# A helical minibinder against a Streptococcus suis sensor histidine kinase

## The starting design and its footprint

The starting design is a 76-residue minibinder that lays two helices against strands and loops of its target, a sensor histidine kinase from Streptococcus suis, represented here by what may be a single domain.

Target sequence: MEKLLEKLFAFSQLQTDKMPFDSVQLDLAVFLQAYVREKSAELADEAILFQLDVDENLPVEIDPTQFRRILDNLVDNARKYADVSPLKLAIAGSVQEQEIIWTFTDNGKGTATDKLNLIFEEFYREDDTRQQVEGHGLGLAIVKNIIERLGGSVSVEAIPGLQFIFRLPRKDMK

Starting binder sequence: ESIKERFERRKSKLEDDFLEIKAGYQEEQQEIKENGGGEDTEELLDELWEDYLDDFLEFRSEMRELKQEYREDLSQ

The predicted pose of the binder on its target:
């Protein structure tokens, strides 16, 4: 109960726009390269493999702290639910006209196709009989709220594992 | 056909071809899950994921080459 209330307050704060974003212009390719290097070192003792395939020069305007929370929530979600060893993660990114499209892929068991549009909902639970997954309804909702506040969007596909597809406005450097 | 029209046609072809490949992997994944229950299920799904990732990365490589050709054509 106490931890659920803490998650509700954090999520409520994000939704009410009470925490202003401090966005800066940066190259997402450089950001993702640094993130994967740091996260791979942090997780070196776990059976986790992290791949990166990003195009050069992915100009965006993002709050780096909030964007890192997207990535941390995706990694945590995969570690918690993939139920596979080794866990394999892949990030890809490219420019598509006026958008930056990037993906986050895991090799887990995935989610049933008819439930894919529910995984971003607050307090969603995949298995109403599984007590081991309590309190997981907010992580992906946080991801969706952050990306939308950054002017982007997210969708998901059940391919071998899950593939999250993110779109951000392209923001060329001045 | 203009340079831009040729690029868009080739881009759409690559995208459509990959969408068909992806649908095949999704179908095979579903079959493995429905018929699974043994120790081989995890190994089959791991192999399927590796094959999907290889094809996804190849698609990305082909798209990069196509975009480079387009940029070179425009600079002529």

Binder helix 2 makes most of the contacts, running from target Lys88 across Ala90 and Ala92 to the acidic pair Asp53 and Asp55. Helix 1 lies mainly against target residues Glu157 to Pro160. All structures and binding effects described here are computed, not measured. Each mutant is made from, and compared with, the incumbent, meaning the best design up to that point.

## The strand face and its margins

The first change is Arg60→His. Binder Arg60, on helix 2, forms salt bridges with target Asp53 and Asp55, hydrogen-bonds to the backbone of Asp53 and Gly93, and packs against Asp53 and Ala92. The mutant is predicted to be the weaker binder. It has no reliable docked position, probably because histidine, shorter and mostly uncharged, cannot span this acidic site.

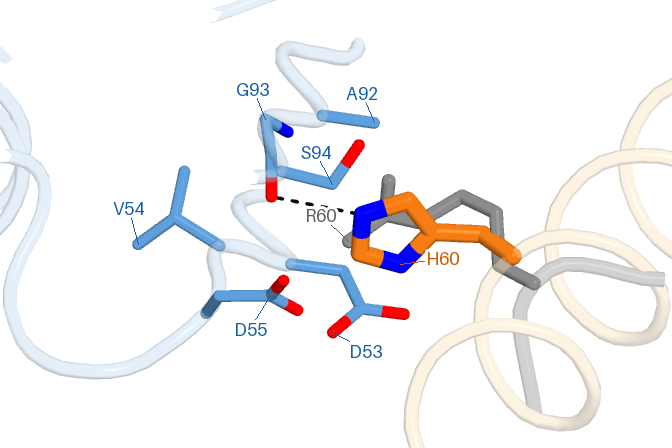
Arg60→His beside target Asp53, Asp55 and Gly93, with the old side chain in gray, the new in orange and target residues in blue. Each close-up shows one of several predicted models, with close polar atoms joined by dashes; a bond that most other predictions lack is treated as absent in the text.

Lys11→Ala shortens a helix 1 side chain that only grazes target Gln96 and Glu97. Relative to the incumbent, this gives an equivalent predicted binder. Alanine makes no lasting contact, and binder Glu8 no longer sits near the like-charged target Glu97. The lysine seems dispensable, but the starting design stays.

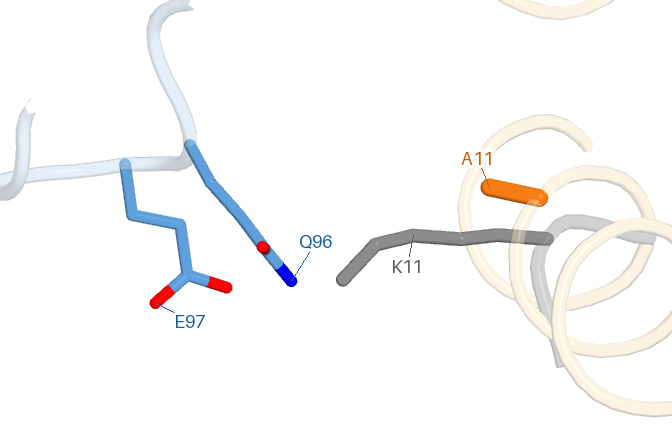
Lys11→Ala near target Gln96 and Glu97.

Leu53→Val alters the helix 2 residue that rests on target Ala90. Put simply, the binder is expected to stick less tightly. Its placement becomes uncertain. Alanine protrudes little from a strand, so the binder must supply the reach, and valine may be too short.

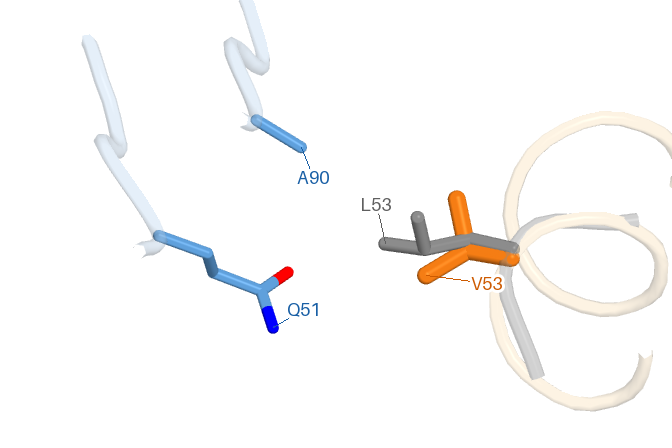
Leu53→Val laid onto the earlier design's pose, with target Gln51 and Ala90.

Lys11→Leu returns to the binder lysine that brushes target Gln96 and Glu97. This mutant is computed to be weaker than the incumbent. No dependable binding arrangement emerges. Since alanine is tolerated, losing the charge is an unlikely cause, and the contacts leave the result unexplained.

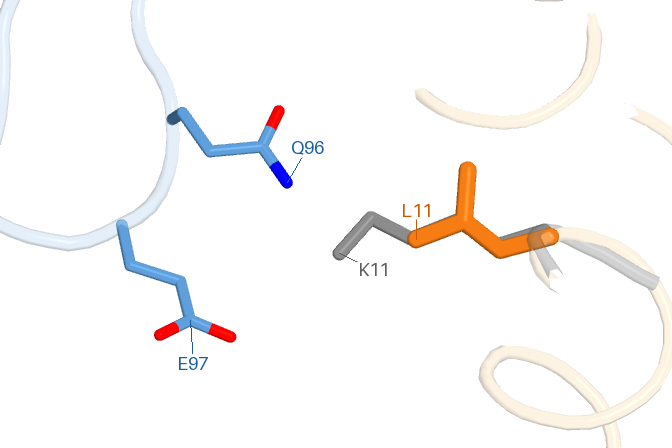
Lys11→Leu laid onto the earlier design's pose, with target Gln96 and Glu97.

Leu48→Tyr enlarges a helix 2 side chain that packs against target Pro160. The change makes a poorer predicted binder, with no well-defined placement. Aromatic rings often pair well with proline, but this spot may lack room for one.

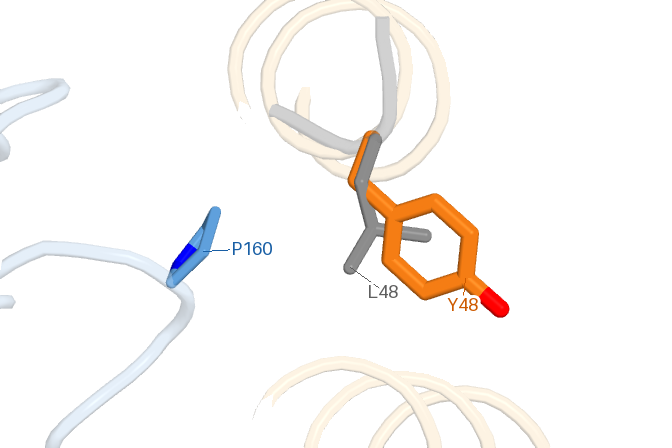
Leu48→Tyr beside target Pro160.

Arg60→Asp reverses the binder charge that pairs with target Asp53 and Asp55. The binder is predicted to hold on less tightly. Its docking is again uncertain, plausibly because a short carboxylate forfeits arginine's bonds and repels the target's acids.

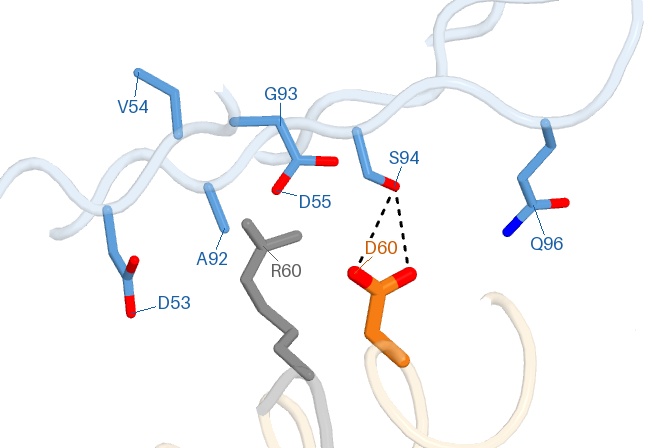
Arg60→Asp with target Asp53, Asp55, Ala92 and Gly93.

## Around target Lys88 and Ala90

Glu50→Asp removes a methylene from a helix 2 residue that forms a salt bridge with target Lys88. The mutant is predicted to be by far the stronger binder, and it becomes the incumbent. Asp50 keeps the same salt bridge, so the contacts alone do not explain the gain. A shorter side chain may give up less freedom on pairing with the lysine.

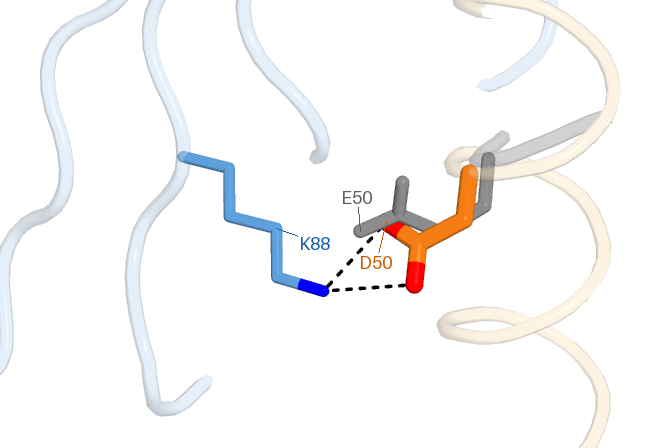
Glu50→Asp beside target Lys88.

Leu53→Glu replaces the binder leucine covering target Ala90. Relative to the new incumbent, the modelled binder is much poorer and lacks a trustworthy position on the target. A carboxylate would shed water here with only a methyl group to meet. Together with valine, this suggests that the site needs both reach and nonpolar character.

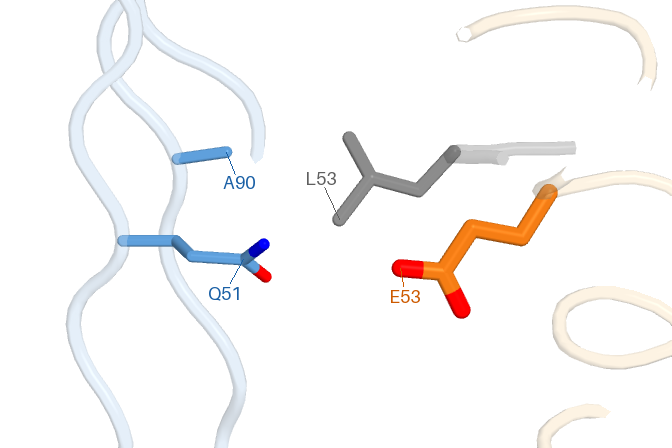
Leu53→Glu laid onto the earlier design's pose, with target Gln51 and Ala90.

Asp46→Thr changes another helix 2 acid that pairs with target Lys88. The binder is expected to stick less tightly. Thr46 only skims target Val84, so the salt bridge appears to be surrendered with little in return.

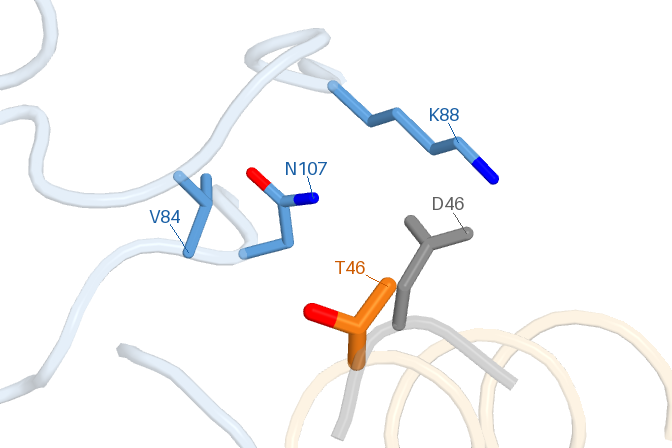
Asp46→Thr with target Val84, Lys88 and Asn107.

## The Pro160 loop and the acidic patch

Tyr52→Phe removes the hydroxyl from a helix 2 ring that packs on target Ile159 and Pro160. The mutant is computed to be a far weaker binder, and its docking is unreliable. The hydroxyl therefore seems important. It hydrogen-bonds to target Gln163 in the starting design, although that bond is not evident in the incumbent, which leaves the explanation tentative.

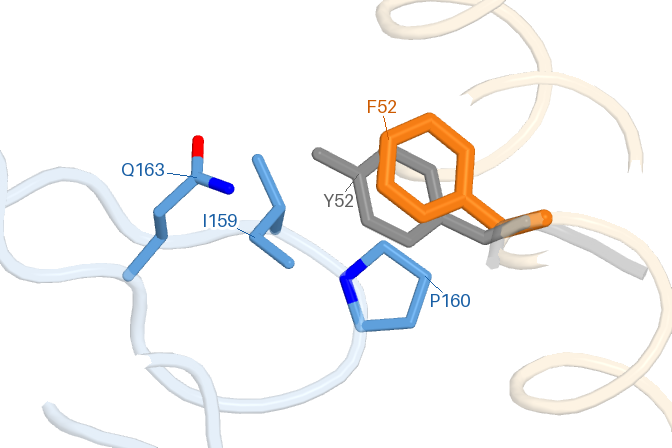
Tyr52→Phe laid onto the earlier design's pose, with target Ile159, Pro160 and Gln163.

Lys22→Phe replaces a helix 1 lysine that forms a salt bridge with target Glu157 and lies against Ile159. The change yields a poorer predicted binder. The binder also docks differently, with Phe22 on target Phe9, Ser12 and Gln13. The lysine's charge pairing may help specify the original site.

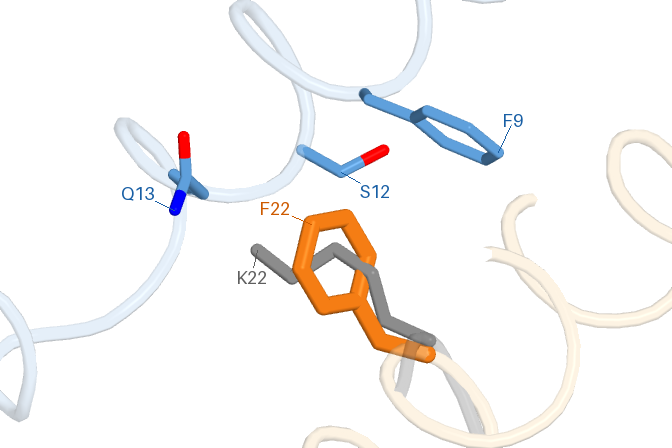
Lys22→Phe with the old binder laid onto the new pose, beside target Phe9, Ser12 and Gln13.

Leu57→Ile swaps isomers at a helix 2 position that packs against target Asp53. The binder is predicted to stick much less tightly. Ile57 scarcely reaches the aspartate, which suggests that branching nearer the backbone puts the bulk in an unhelpful place.

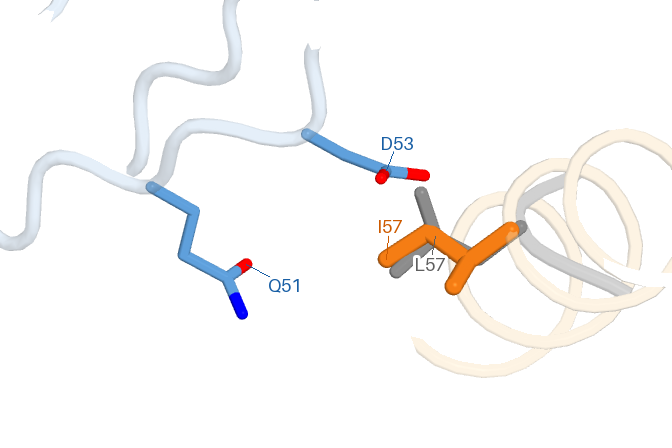
Leu57→Ile with target Gln51 and Asp53.

Arg60→Gln puts a neutral amide in place of the arginine bonded to target Asp53, Asp55 and Gly93. This mutant is expected to be much weaker than the incumbent. Like the histidine and aspartate mutants, it has no dependable placement. All three lack arginine's length and firm positive charge, which this site apparently needs.

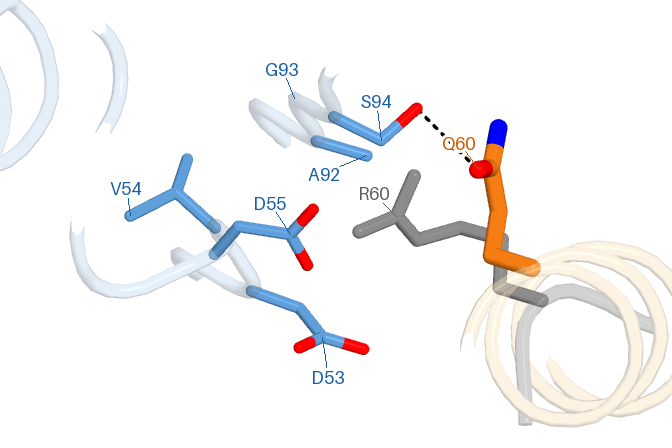
Arg60→Gln with target Asp53, Asp55, Ala92 and Gly93.

Gln29→Gly removes a helix 1 side chain that packs against target Pro160. The change makes a better predicted binder, which becomes the incumbent. Gly29 hardly meets the proline, but binder Leu45 now packs on it. Glycine usually destabilizes a helix, yet here the vacated space may let the target loop settle against helix 2.

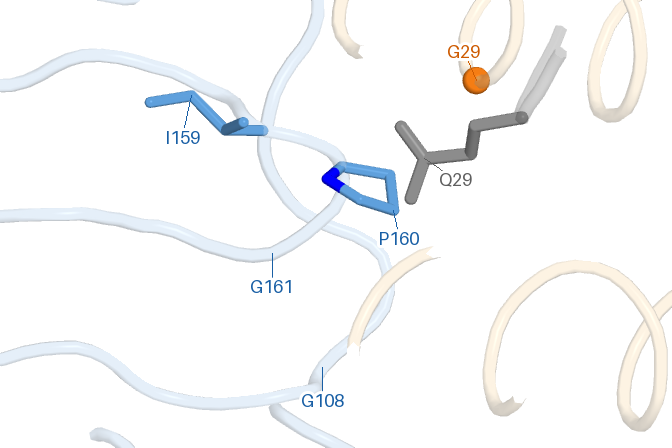
Gln29→Gly with target Ile159, Pro160 and Gly161.

## Helix 2 from the Asp83 loop to Ala92

Glu42→Leu changes a helix 2 residue that has no persistent target contact. The binder is expected to stick about as before, so the change is not kept. Leu42 does pack on target Asp83, but a nonpolar contact with a charged loop residue probably offers little.

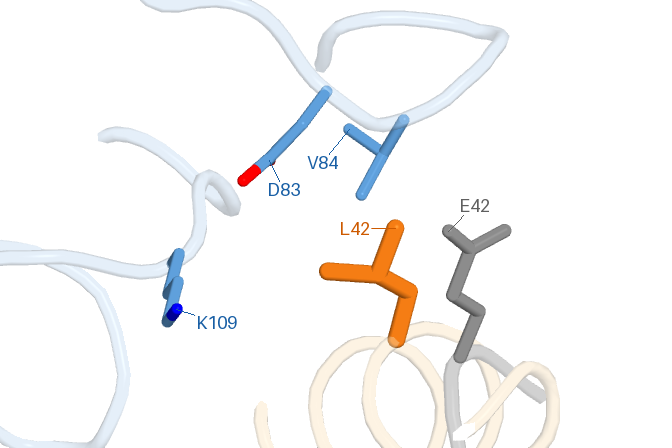
Glu42→Leu with target Asp83, Val84 and Lys109.

Trp49→His shrinks a helix 2 ring that packs on target Lys88, Thr105, Asp106, Asn107 and Pro160 and hydrogen-bonds to the Asp106 backbone. The mutant is predicted to be neither stronger nor weaker, and the incumbent stands. His49 retains the packing on Asn107 and Pro160 and bonds to the Pro160 backbone instead, while binder Leu45 loses its contact with that proline. The new hydrogen bond may partly offset the reduced packing.

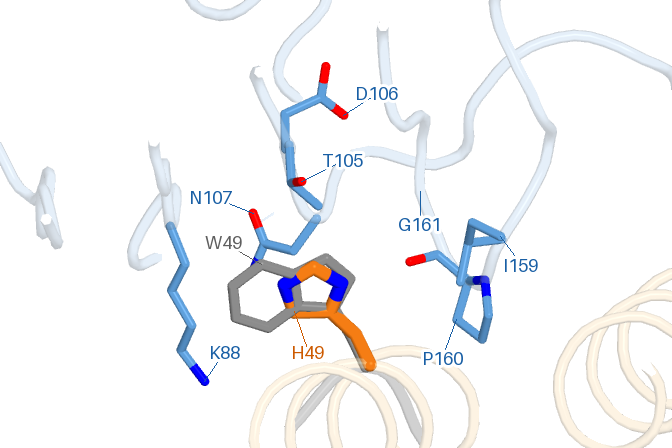
Trp49→His with target Lys88, Thr105, Asp106, Asn107 and Pro160.

Asp46→Ser revisits the binder aspartate paired with target Lys88. The change gives a better computed binder and is carried forward. Ser46 hydrogen-bonds to target Asn107, and packing appears between binder Lys22 and target Glu157, binder Glu42 and target Asp83, and binder Leu45 and target Lys109. Threonine also has a hydroxyl but makes no such bond, so serine's smaller size may allow closer seating. Threonine was tried before Gly29 was introduced, however, so the comparison is imperfect.

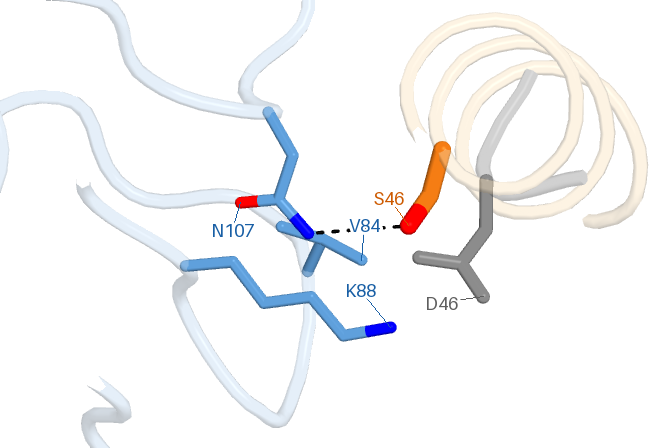
Asp46→Ser with target Val84, Lys88 and Asn107.

Phe56→Tyr adds a hydroxyl to the helix 2 ring lying on target Ala92. The binder is predicted to hold on much as before, and phenylalanine stays. Tyr56 preserves the packing and hydrogen-bonds to target Thr103, a bond that may merely repay the cost of displacing water.

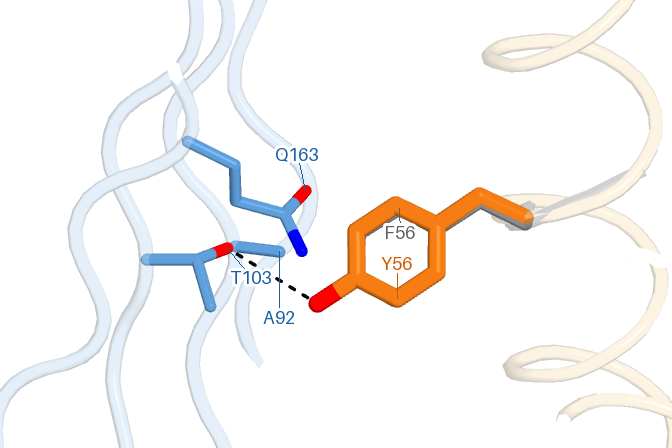
Phe56→Tyr with target Ala92, Thr103 and Gln163.

## What the target asks of a binder

The best design carries Glu50→Asp, Gln29→Gly and Asp46→Ser. It is predicted to bind far better than the starting design, and its interface is modelled with confidence.

Final binder sequence: ESIKERFERRKSKLEDDFLEIKAGYQEEGQEIKENGGGEDTEELLSELWDDYLDDFLEFRSEMRELKQEYREDLSQ

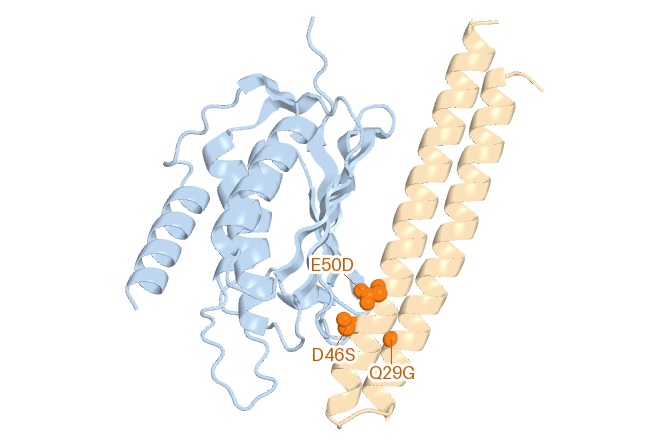
The final complex, with the target in pale blue, the binder in pale orange and side chains that differ from the start as orange spheres.

The predictions favor an interface carried by helix 2. Binder Arg60 supplies a long cation for target Asp53 and Asp55, supported by the untested Arg64. Leucine suits binder positions 48, 53 and 57, against target Pro160, Ala90 and Asp53 respectively. Position 52 needs tyrosine with its hydroxyl, and on helix 1, Lys22 pairs with target Glu157.

The predicted gains all come from smaller side chains: aspartate at binder position 50 for target Lys88, serine at 46 for target Asn107, and glycine at 29 beside target Pro160. There is latitude for alanine at 11, leucine at 42, histidine at 49 and tyrosine at 56. The predictions argue against shortening and neutralizing position 60, an acid at 53, a bulky ring at 22 or 48, leucine at 11, and the β-branched replacements tried at 46, 53 and 57.